User: The target is restriction endonuclease subunit R from a Flavobacteriaceae bacterium.

Target sequence: MLKLNFKSYNFKIKIKDNKKFIFDIIRRKYILLTPEEWVRQHCLYHLIEEINIPASLIQVEKTISIGNTKGRFDIVAFNPDSSVYLIVECKAVNVEIDQNVFDQIARYSMNMNNSYLMVTNGISHYFCKIDHKLKRYLFLEQIPNYQEQKL

Starting minibinder sequence: QLKGPKKKLKKYQDELNELEKGPPSKNPKQRLKIFEASLSLRFLINELEELIKKKKGKDKDDGKKKRDDEIERLFELIHEELEELKKLVKEEQ

Modelled complex:
């Protein structure tokens, strides 16, 4: 399998009718293994194991409606109060990440008030903080560790 | 021709579109700076566009002055971000 710029994880993979399927730990089912799905599954483990986002706060390929905004996102992580914390867009490794990917996410971020944005093709990773007061995106080296310091 | 805020917004949208037509920067750090600036500028433009729509449709109360002040503030931010993007694109040369 293609090596990505993520840590290696132990995936459950099975073959059916000459097709590979990968187990998705959030959706709790086997999903057809495509180049994009390979990236998405690595990203899920990264968020859970490296960023420490609780799996119960993560949804995959979910449609979200907030106000007048409606969007389908590859990965969404929520704050404990059900507001959106992080939105992730995953692409296959051979897809160059360009302005169109960011434009799509920026339009949806207007009404979601999410704190962070991530875009990845498994090799290049882009992490952004959204400053809603200044109306700016601030690129980061990594999404900060997810911690609930004020319980 | 568009009048007032809509005309000014259209001008900024057109300027951004022209800046984005150039070839990608060869320098990875410069490319990231240009992405960041362009993304931030589109954020501001989208926010202003929505605010203009909202003002047109619902503005009955004393909120007009507060909304007009925010529109003006967003135009100032758009101008600042556009000038910064122009500098980044010019440095590519």
């Amino acid at each position: 399998m293609l090596k990505l710029n993520f840590k290696s994880y132990n995936f459950k993979i099975k073959i059916k009718d000459n097709k590979k399927f990968i187990f998705d730990i959030i959706r709790r089912k086997y999903i057809l293994l495509t180049p994009e799905e390979w990236v998405r599954q690595h990203c899920l483990y990264h968020l859970i194991e490296e960023i420490n986002i609780p799996a119960s706060l993560i949804q995959v390929e979910k449609t979200i409606s907030i106000g007048n905004t409606k969007g389908r996102f590859d990965i969404v992580a929520f704050n404990p109060d059900s507001s959106v914390y992080l939105i992730v867009e995953c692409k296959a490794v051979n897809v160059e990440i360009d302005q169109n990917v960011f434009d799509q996410i920026a339009r949806y971020s207007m009404n979601m008030n999410n704190s962070y944005l991530m875009v990845t093709n498994g090799i290049s990773h882009y992490f952004c903080k959204i400053d809603h007061k200044l109306k700016r995106y601030l690129f980061l080296e990594q999404i900060p560790n997810y911690q609930e310091q004020k319980l | 021709q568009l009048k007032g805020p809509k005309k000014k917004l259209k001008k900024y949208q057109d300027e951004l579109n022209e800046l984005e037509k150039g070839p990608p920067s060869k320098n990875p750090k410069q490319r990231l700076k240009i992405f960041e600036a362009s993304l931030s500028l589109r954020f501001l433009i989208n926010e202003l566009e929505e605010l203009i729509k909202k003002k047109k449709g619902k503005d009955k109360d004393d909120g007009k002055k507060k909304r007009d002040d925010e529109i003006e503030r967003l135009f100032e931010l758009i101008h600042e971000e556009l000038e910064e993007l122009k500098k980044l694109v010019k440095e590519e040369q």

Reply: All structures and binding effects discussed here are computed, not measured.

User: What does L39Y/L74A do to the binder? Leu39, on helix 2, rests against the target's Phe102 and Tyr137, while Leu74, on helix 3, makes no lasting target contact.

Reply: The variant ranks lower than the start, and its position on the target is uncertain. Tyrosine may crowd the neighboring aromatic rings, or alanine may weaken the binder's own packing. The two effects cannot be separated.

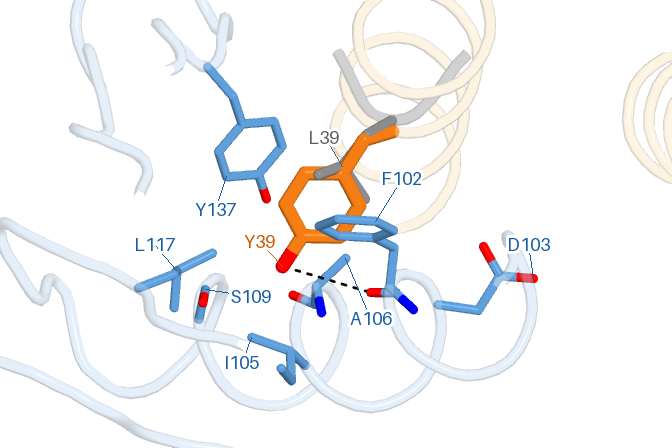
L39Y near the target's Phe102, Ala106 and Tyr137, with the old side chain gray, the new one orange and target residues blue. Only one of the repeated predictions is pictured each time, with dashes for its possible hydrogen bonds; the text follows the consensus of the predictions, so the two can differ.

User: The binder's Ser38 hydrogen-bonds to the target's Gln99. What about S38L?

Reply: Predicted affinity falls, and no reliable binding arrangement emerges. Leucine has no hydroxyl for that bond, and its bulk may fit poorly beside the polar glutamine.

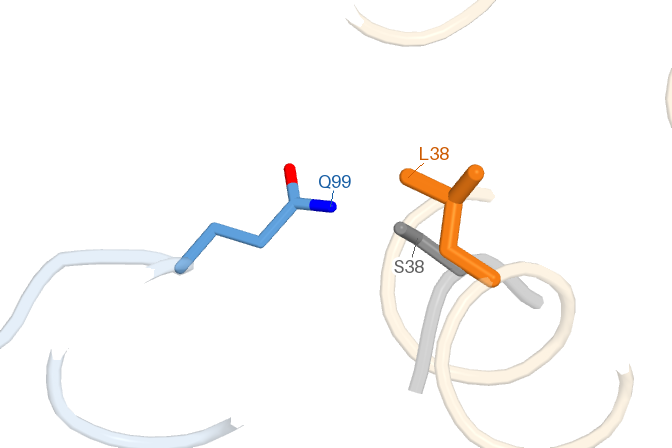
S38L beside the target's Gln99.

User: And S40W? Ser40 touches the target's Arg136 and hydrogen-bonds to the backbone of Tyr137.

Reply: The predicted effect is negative, with the complex poorly defined. A serine this close to the target's backbone probably leaves too little room for an indole ring.

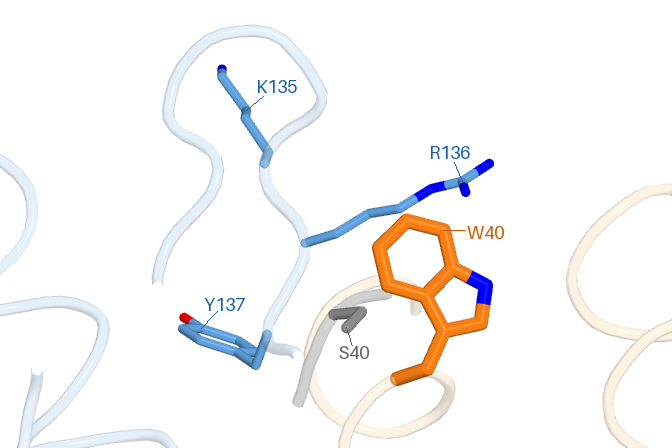
S40W with the target's Lys135, Arg136 and Tyr137.

User: Leu44 lies against the target's Lys135. How does L44D fare?

Reply: It ranks lower and cannot be placed with confidence. Although aspartate could in principle pair with lysine, leucine's nonpolar contact with the lysine's long carbon chain may matter more. Aspartate also tends to destabilize helices.

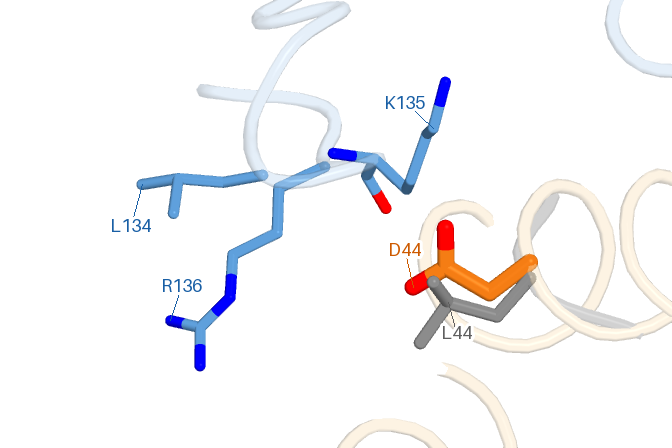
L44D laid onto the starting pose, near the target's Leu134, Lys135 and Arg136.

User: What happens with F35E/L39I? Phe35 meets the target's Asp98, Phe102 and Phe139, and Leu39 meets Phe102 and Tyr137.

Reply: Predicted affinity falls, leaving the binding mode unclear. Glutamate would put a negative charge beside aromatic rings and an aspartate, while isoleucine branches nearer the backbone than leucine. Either could be responsible.

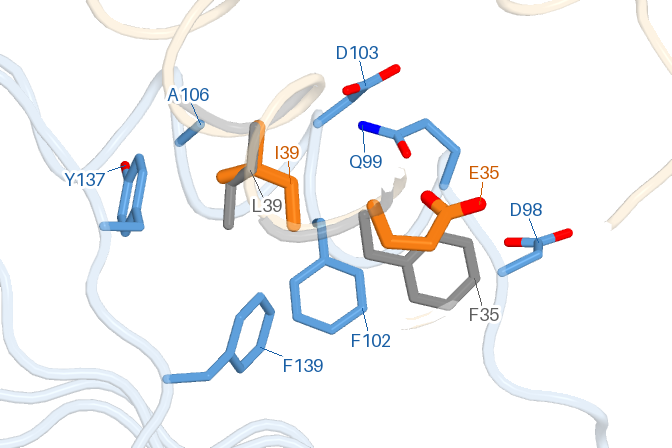
F35E/L39I laid onto the starting pose, with the target's Asp98, Phe102, Tyr137 and Phe139.

User: Phe43 nestles among the target's Met110, Ile130, Lys135, Arg136 and Tyr137. What does F43L do?

Reply: This variant ranks lower, without a dependable placement. The smaller leucine probably covers less of that patch, a loss the starting interface may be unable to absorb.

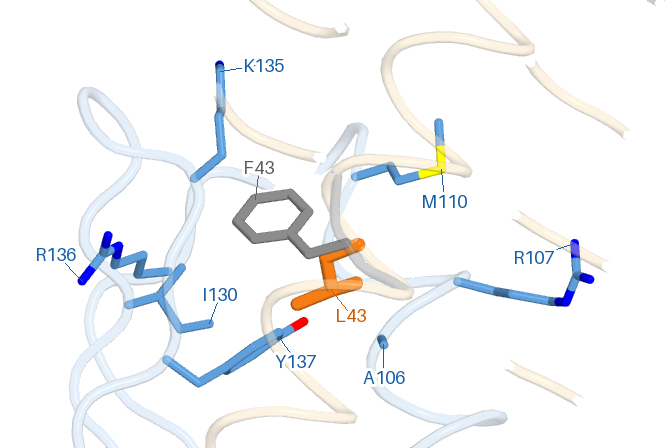
F43L laid onto the starting pose, near the target's Met110, Ile130 and Tyr137.

User: And S40D/F43L, which changes both that phenylalanine and the serine bonded to the target's Tyr137 backbone?

Reply: The predicted effect is negative, and the docking is again uncertain. Aspartate might disrupt the backbone hydrogen bond, but F43L already ranks lower alone, so the contribution of S40D is unknown.

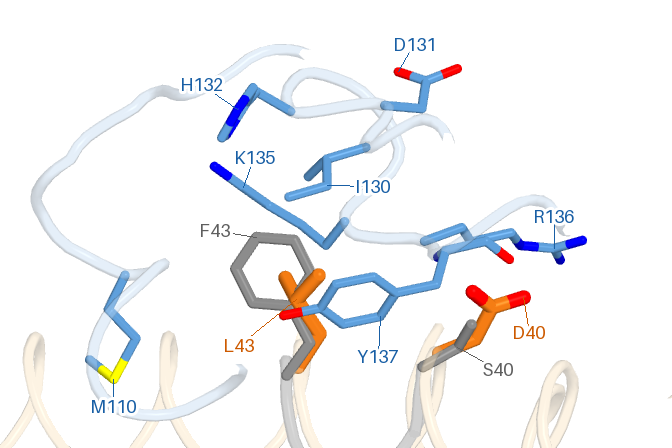
S40D/F43L laid onto the starting pose, with the target's Met110, Lys135, Arg136 and Tyr137.

User: What about F43P/E81N? Phe43 covers the patch around the target's Ile130, and Glu81, on helix 3, forms a salt bridge with Arg136.

Reply: Predicted affinity falls, and the complex is unresolved. Proline removes the aromatic ring and likely distorts helix 2, while neutral asparagine cannot form the salt bridge. Both could contribute.

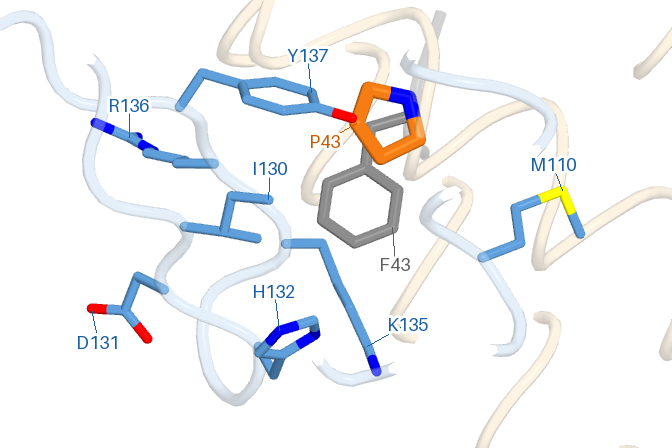
F43P laid onto the starting pose, near the target's Met110, Ile130 and Tyr137.

User: Arg42 forms a salt bridge with the target's Asp103, and Leu44 touches Lys135. How does R42Y/L44F compare?

Reply: It ranks lower, with no trustworthy model of the interface. One or both rigid rings may fit poorly, but the pair does not reveal which. The starting design is still the running best.

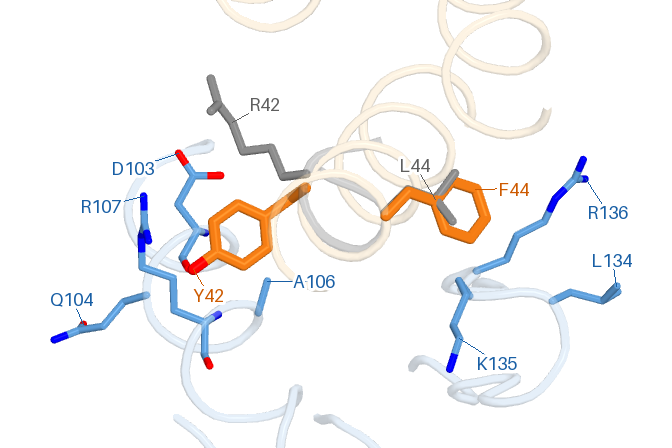
R42Y/L44F laid onto the starting pose, with the target's Asp103, Arg107 and Lys135.

User: What does R42M do on its own, replacing the arginine paired with the target's Asp103?

Reply: Predicted affinity rises sharply, making this the running best. Met42 lies against the target's Asp103 and Arg107. Elsewhere, the binder's Glu36 gains contact with Leu138, and its Leu39 with Phe139.

The salt bridge is evidently dispensable. A flexible, neutral side chain may let helix 2 settle more snugly, and it avoids placing a positive charge near the target's Arg107.

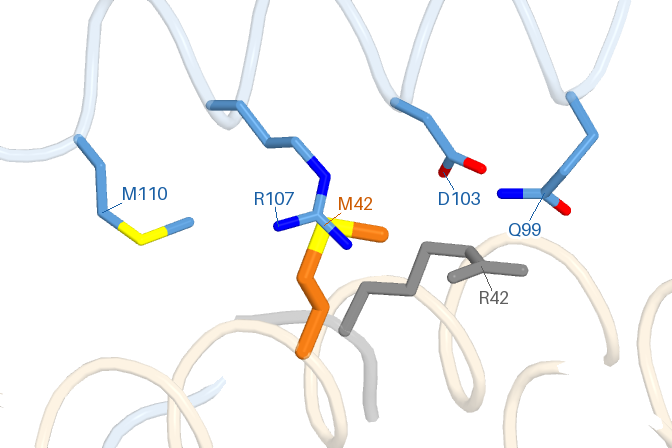
R42M with the target's Asp103, Arg107 and Met110.

User: What does F35M/N46F do on that background? Phe35 now touches the target's Asp98, Gln99, Phe102 and Phe139, and Asn46 touches Met110.

Reply: The variant ranks higher and becomes the running best. Met35 gives up Asp98 but keeps the other contacts, while Phe46 meets both Met110 and Asn111. A ring may cover the nonpolar Met110 better than asparagine does, and methionine may adapt well to its aromatic neighbors. Neither mutation can be credited alone.

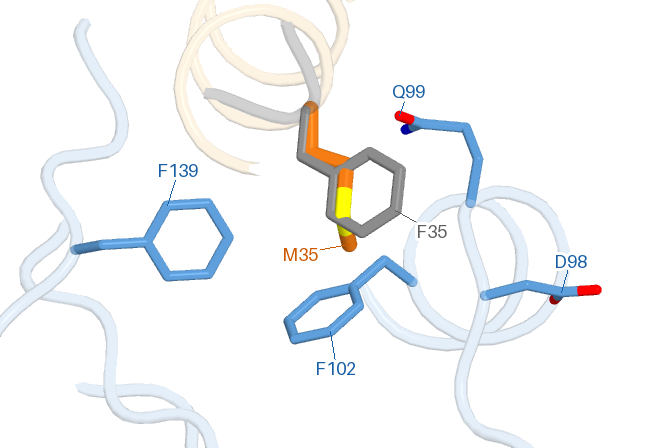
F35M with the target's Asp98, Gln99, Phe102 and Phe139.

User: And R31Q/F46L? Arg31 hydrogen-bonds to the backbone of the target's Ile97, and Phe46 rests on Met110 and Asn111.

Reply: Predicted affinity is about the same, so neither mutation is kept. Gln31 has no persistent target contact, and Leu46 touches Arg107 and Met110. The binder's Glu47 also reaches Met110, while its Met42 loses that contact and its Glu36 loses Tyr137. Leucine may be an adequate nonpolar cover at position 46, though opposing effects could be canceling.

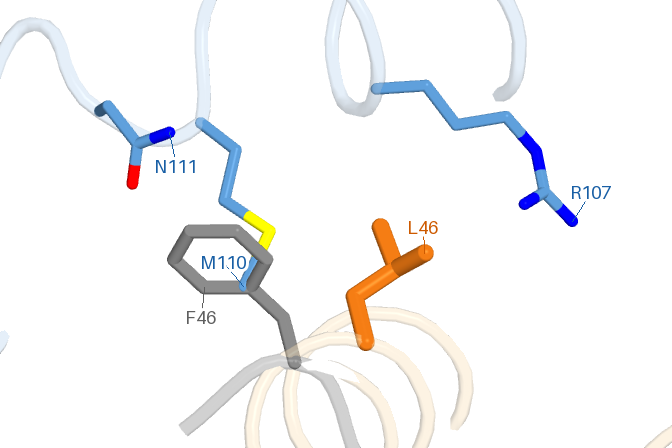
F46L with the target's Arg107, Met110 and Asn111.

User: Glu47 lies against the target's Lys135 and forms a salt bridge with it, whereas Lys55 has no regular contact with the target. What about E47S/K55L?

Reply: The predicted effect is positive, and both mutations join the running best. Ser47 still touches Lys135, without the salt bridge, and Leu55 makes no lasting target contact. These contacts do not explain the gain. Leucine might stabilize the binder itself, but neither mutation is isolated.

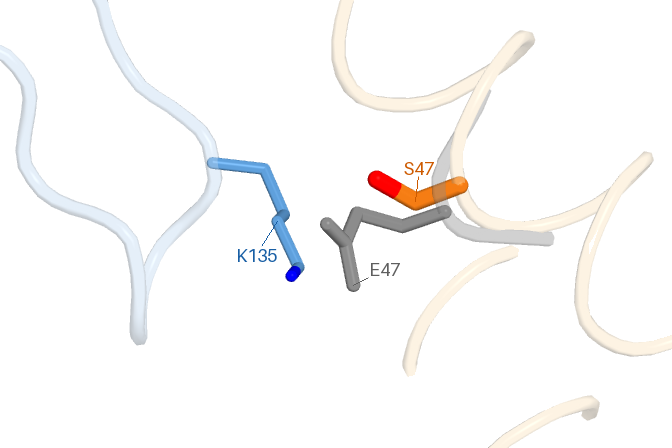
E47S beside the target's Lys135.

User: How does E20K/F43L fare? Glu20, on helix 1, sits near the target's similarly charged Asp103. Phe43 now contacts Met110, Ile130, His132, Lys135 and Tyr137.

Reply: The ranking is essentially unchanged, and the running best stands. Lys20 forms a salt bridge with Asp103, while Leu43 keeps Met110, Lys135 and Tyr137 but loses Ile130 and His132. The target's Arg107 gains a salt bridge with the binder's Glu49 and loses contact with its Met42.

Better charge pairing may offset the reduced packing. Alternatively, this interface may tolerate leucine better than the starting one does.

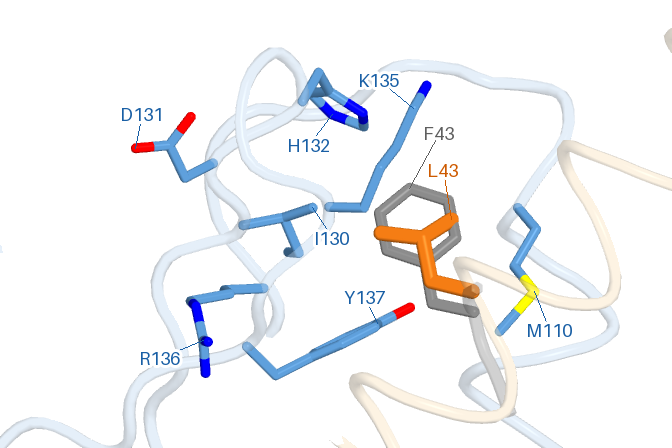
F43L with the target's Met110, Ile130, His132, Lys135 and Tyr137.

User: What about F43W, in that same patch around the target's Met110, Ile130 and Tyr137?

Reply: Predicted affinity falls steeply. Trp43 keeps phenylalanine's contacts and adds Arg136, but the binder's Phe46 loses Asn111. The larger ring may push this part of the helix out of position, so touching more of the target need not mean fitting it better.

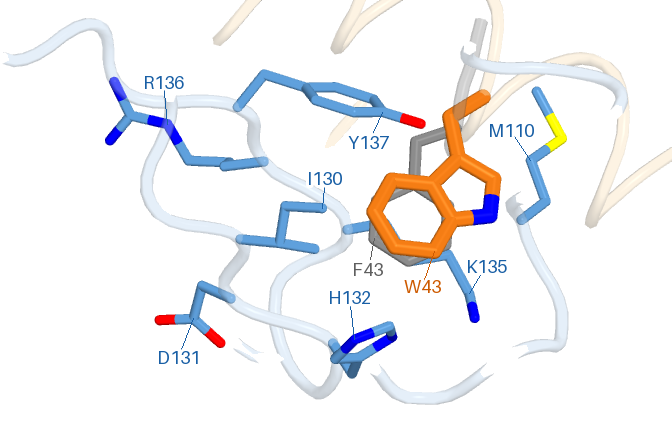
F43W with the target's Met110, Ile130, Arg136 and Tyr137.

User: Glu36 runs along the target's Tyr137, Leu138 and Phe139, hydrogen-bonding to the Phe139 backbone. What does E36W do?

Reply: It ranks far lower, and its placement becomes unreliable. Glutamate probably accepts a hydrogen bond from the edge of that strand. Tryptophan cannot take over this role and adds considerable bulk.

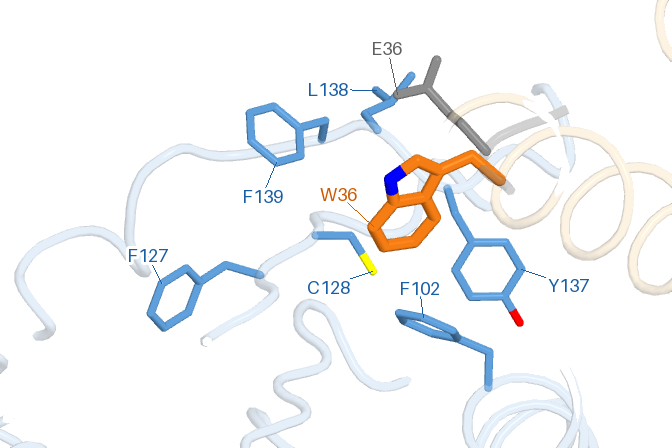
E36W with the target's Tyr137, Leu138 and Phe139.

User: And M35W? Met35 touches the target's Gln99, Phe102 and Phe139.

Reply: The predicted effect is neutral, so methionine stays. Trp35 keeps Gln99 and Phe139, adds Asp98 and Tyr126, and loses Phe102. The binder's Ser38 also regains its hydrogen bond to Gln99. This position seems to have room for a large ring, with the gains perhaps balancing the lost contact.

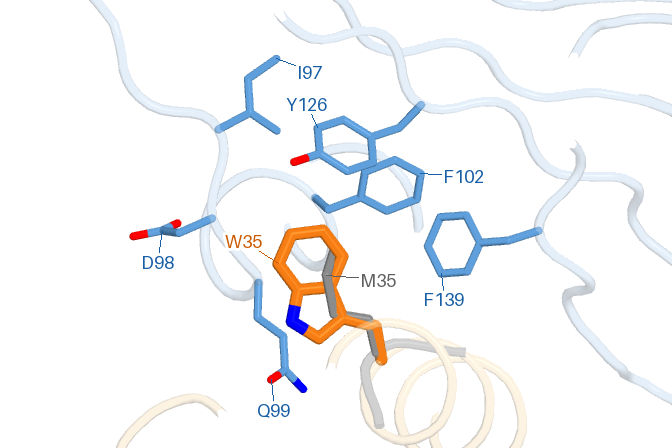
M35W with the target's Asp98, Gln99, Phe102, Tyr126 and Phe139.

User: What about S40T, at the serine that touches the target's Arg136 and hydrogen-bonds to the Tyr137 backbone?

Reply: Predicted affinity hardly moves, and serine is retained. Thr40 preserves both interactions, although the binder's Leu39 loses contact with Asp103. Threonine is probably tolerated because it keeps the hydroxyl and adds only a methyl group.

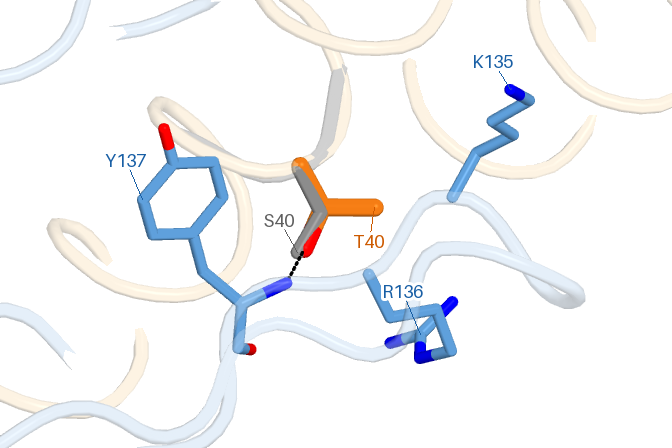
S40T with the target's Lys135, Arg136 and Tyr137.

User: Which design is best overall?

Reply: The one carrying F35M/R42M/N46F/E47S/K55L. It ranks far higher than the start, and its interface is predicted with confidence.

Final sequence: QLKGPKKKLKKYQDELNELEKGPPSKNPKQRLKIMEASLSLMFLIFSLEELIKKLKGKDKDDGKKKRDDEIERLFELIHEELEELKKLVKEEQ

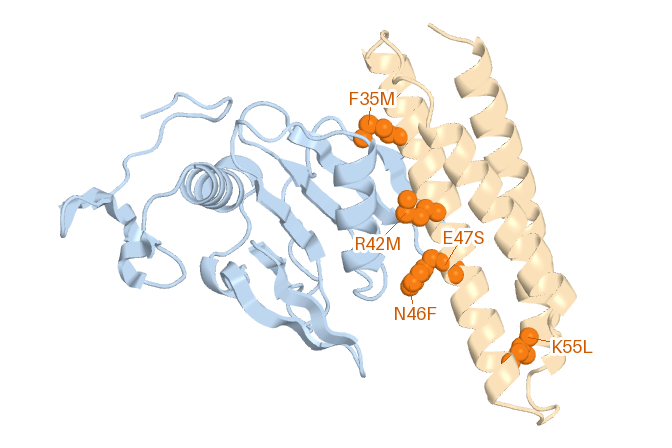
The final complex, with the target pale blue, the binder pale orange and side chains that differ from the start shown as orange spheres.

User: What does this target want from a binder?

Reply: The predictions favor a largely nonpolar face on helix 2. The binder's Leu32, Met35 and Leu39 cover the target's aromatic surface of Phe102, Tyr126, Tyr137 and Phe139, and position 35 also accepts tryptophan. Further along, Met42, Phe43 and Phe46 gather around the target's Met110. Flexible, neutral methionine at 42 gives the clearest predicted gain. Phenylalanine suits 43, while 46 appears to accept phenylalanine or leucine.

They also favor hydrogen bonds to the target's strand backbone, from glutamate at 36 to Phe139 and from a small hydroxyl residue, serine or threonine, at 40 to Tyr137. Leu44 and Ser47 lie against the target's Lys135. Salt bridges seem less decisive: Glu81 still pairs with the target's Arg136, but those at 42 and 47 disappear in higher-ranking variants.

The predictions disfavor tryptophan at 36, 40 or 43, leucine at 38 and aspartate at 44. Leucine at 43 also ranks lower in the starting design. Tyrosine at 39 or 42, isoleucine at 39, glutamate at 35, proline at 43 and phenylalanine at 44 deserve caution too, although that evidence comes only from paired mutations.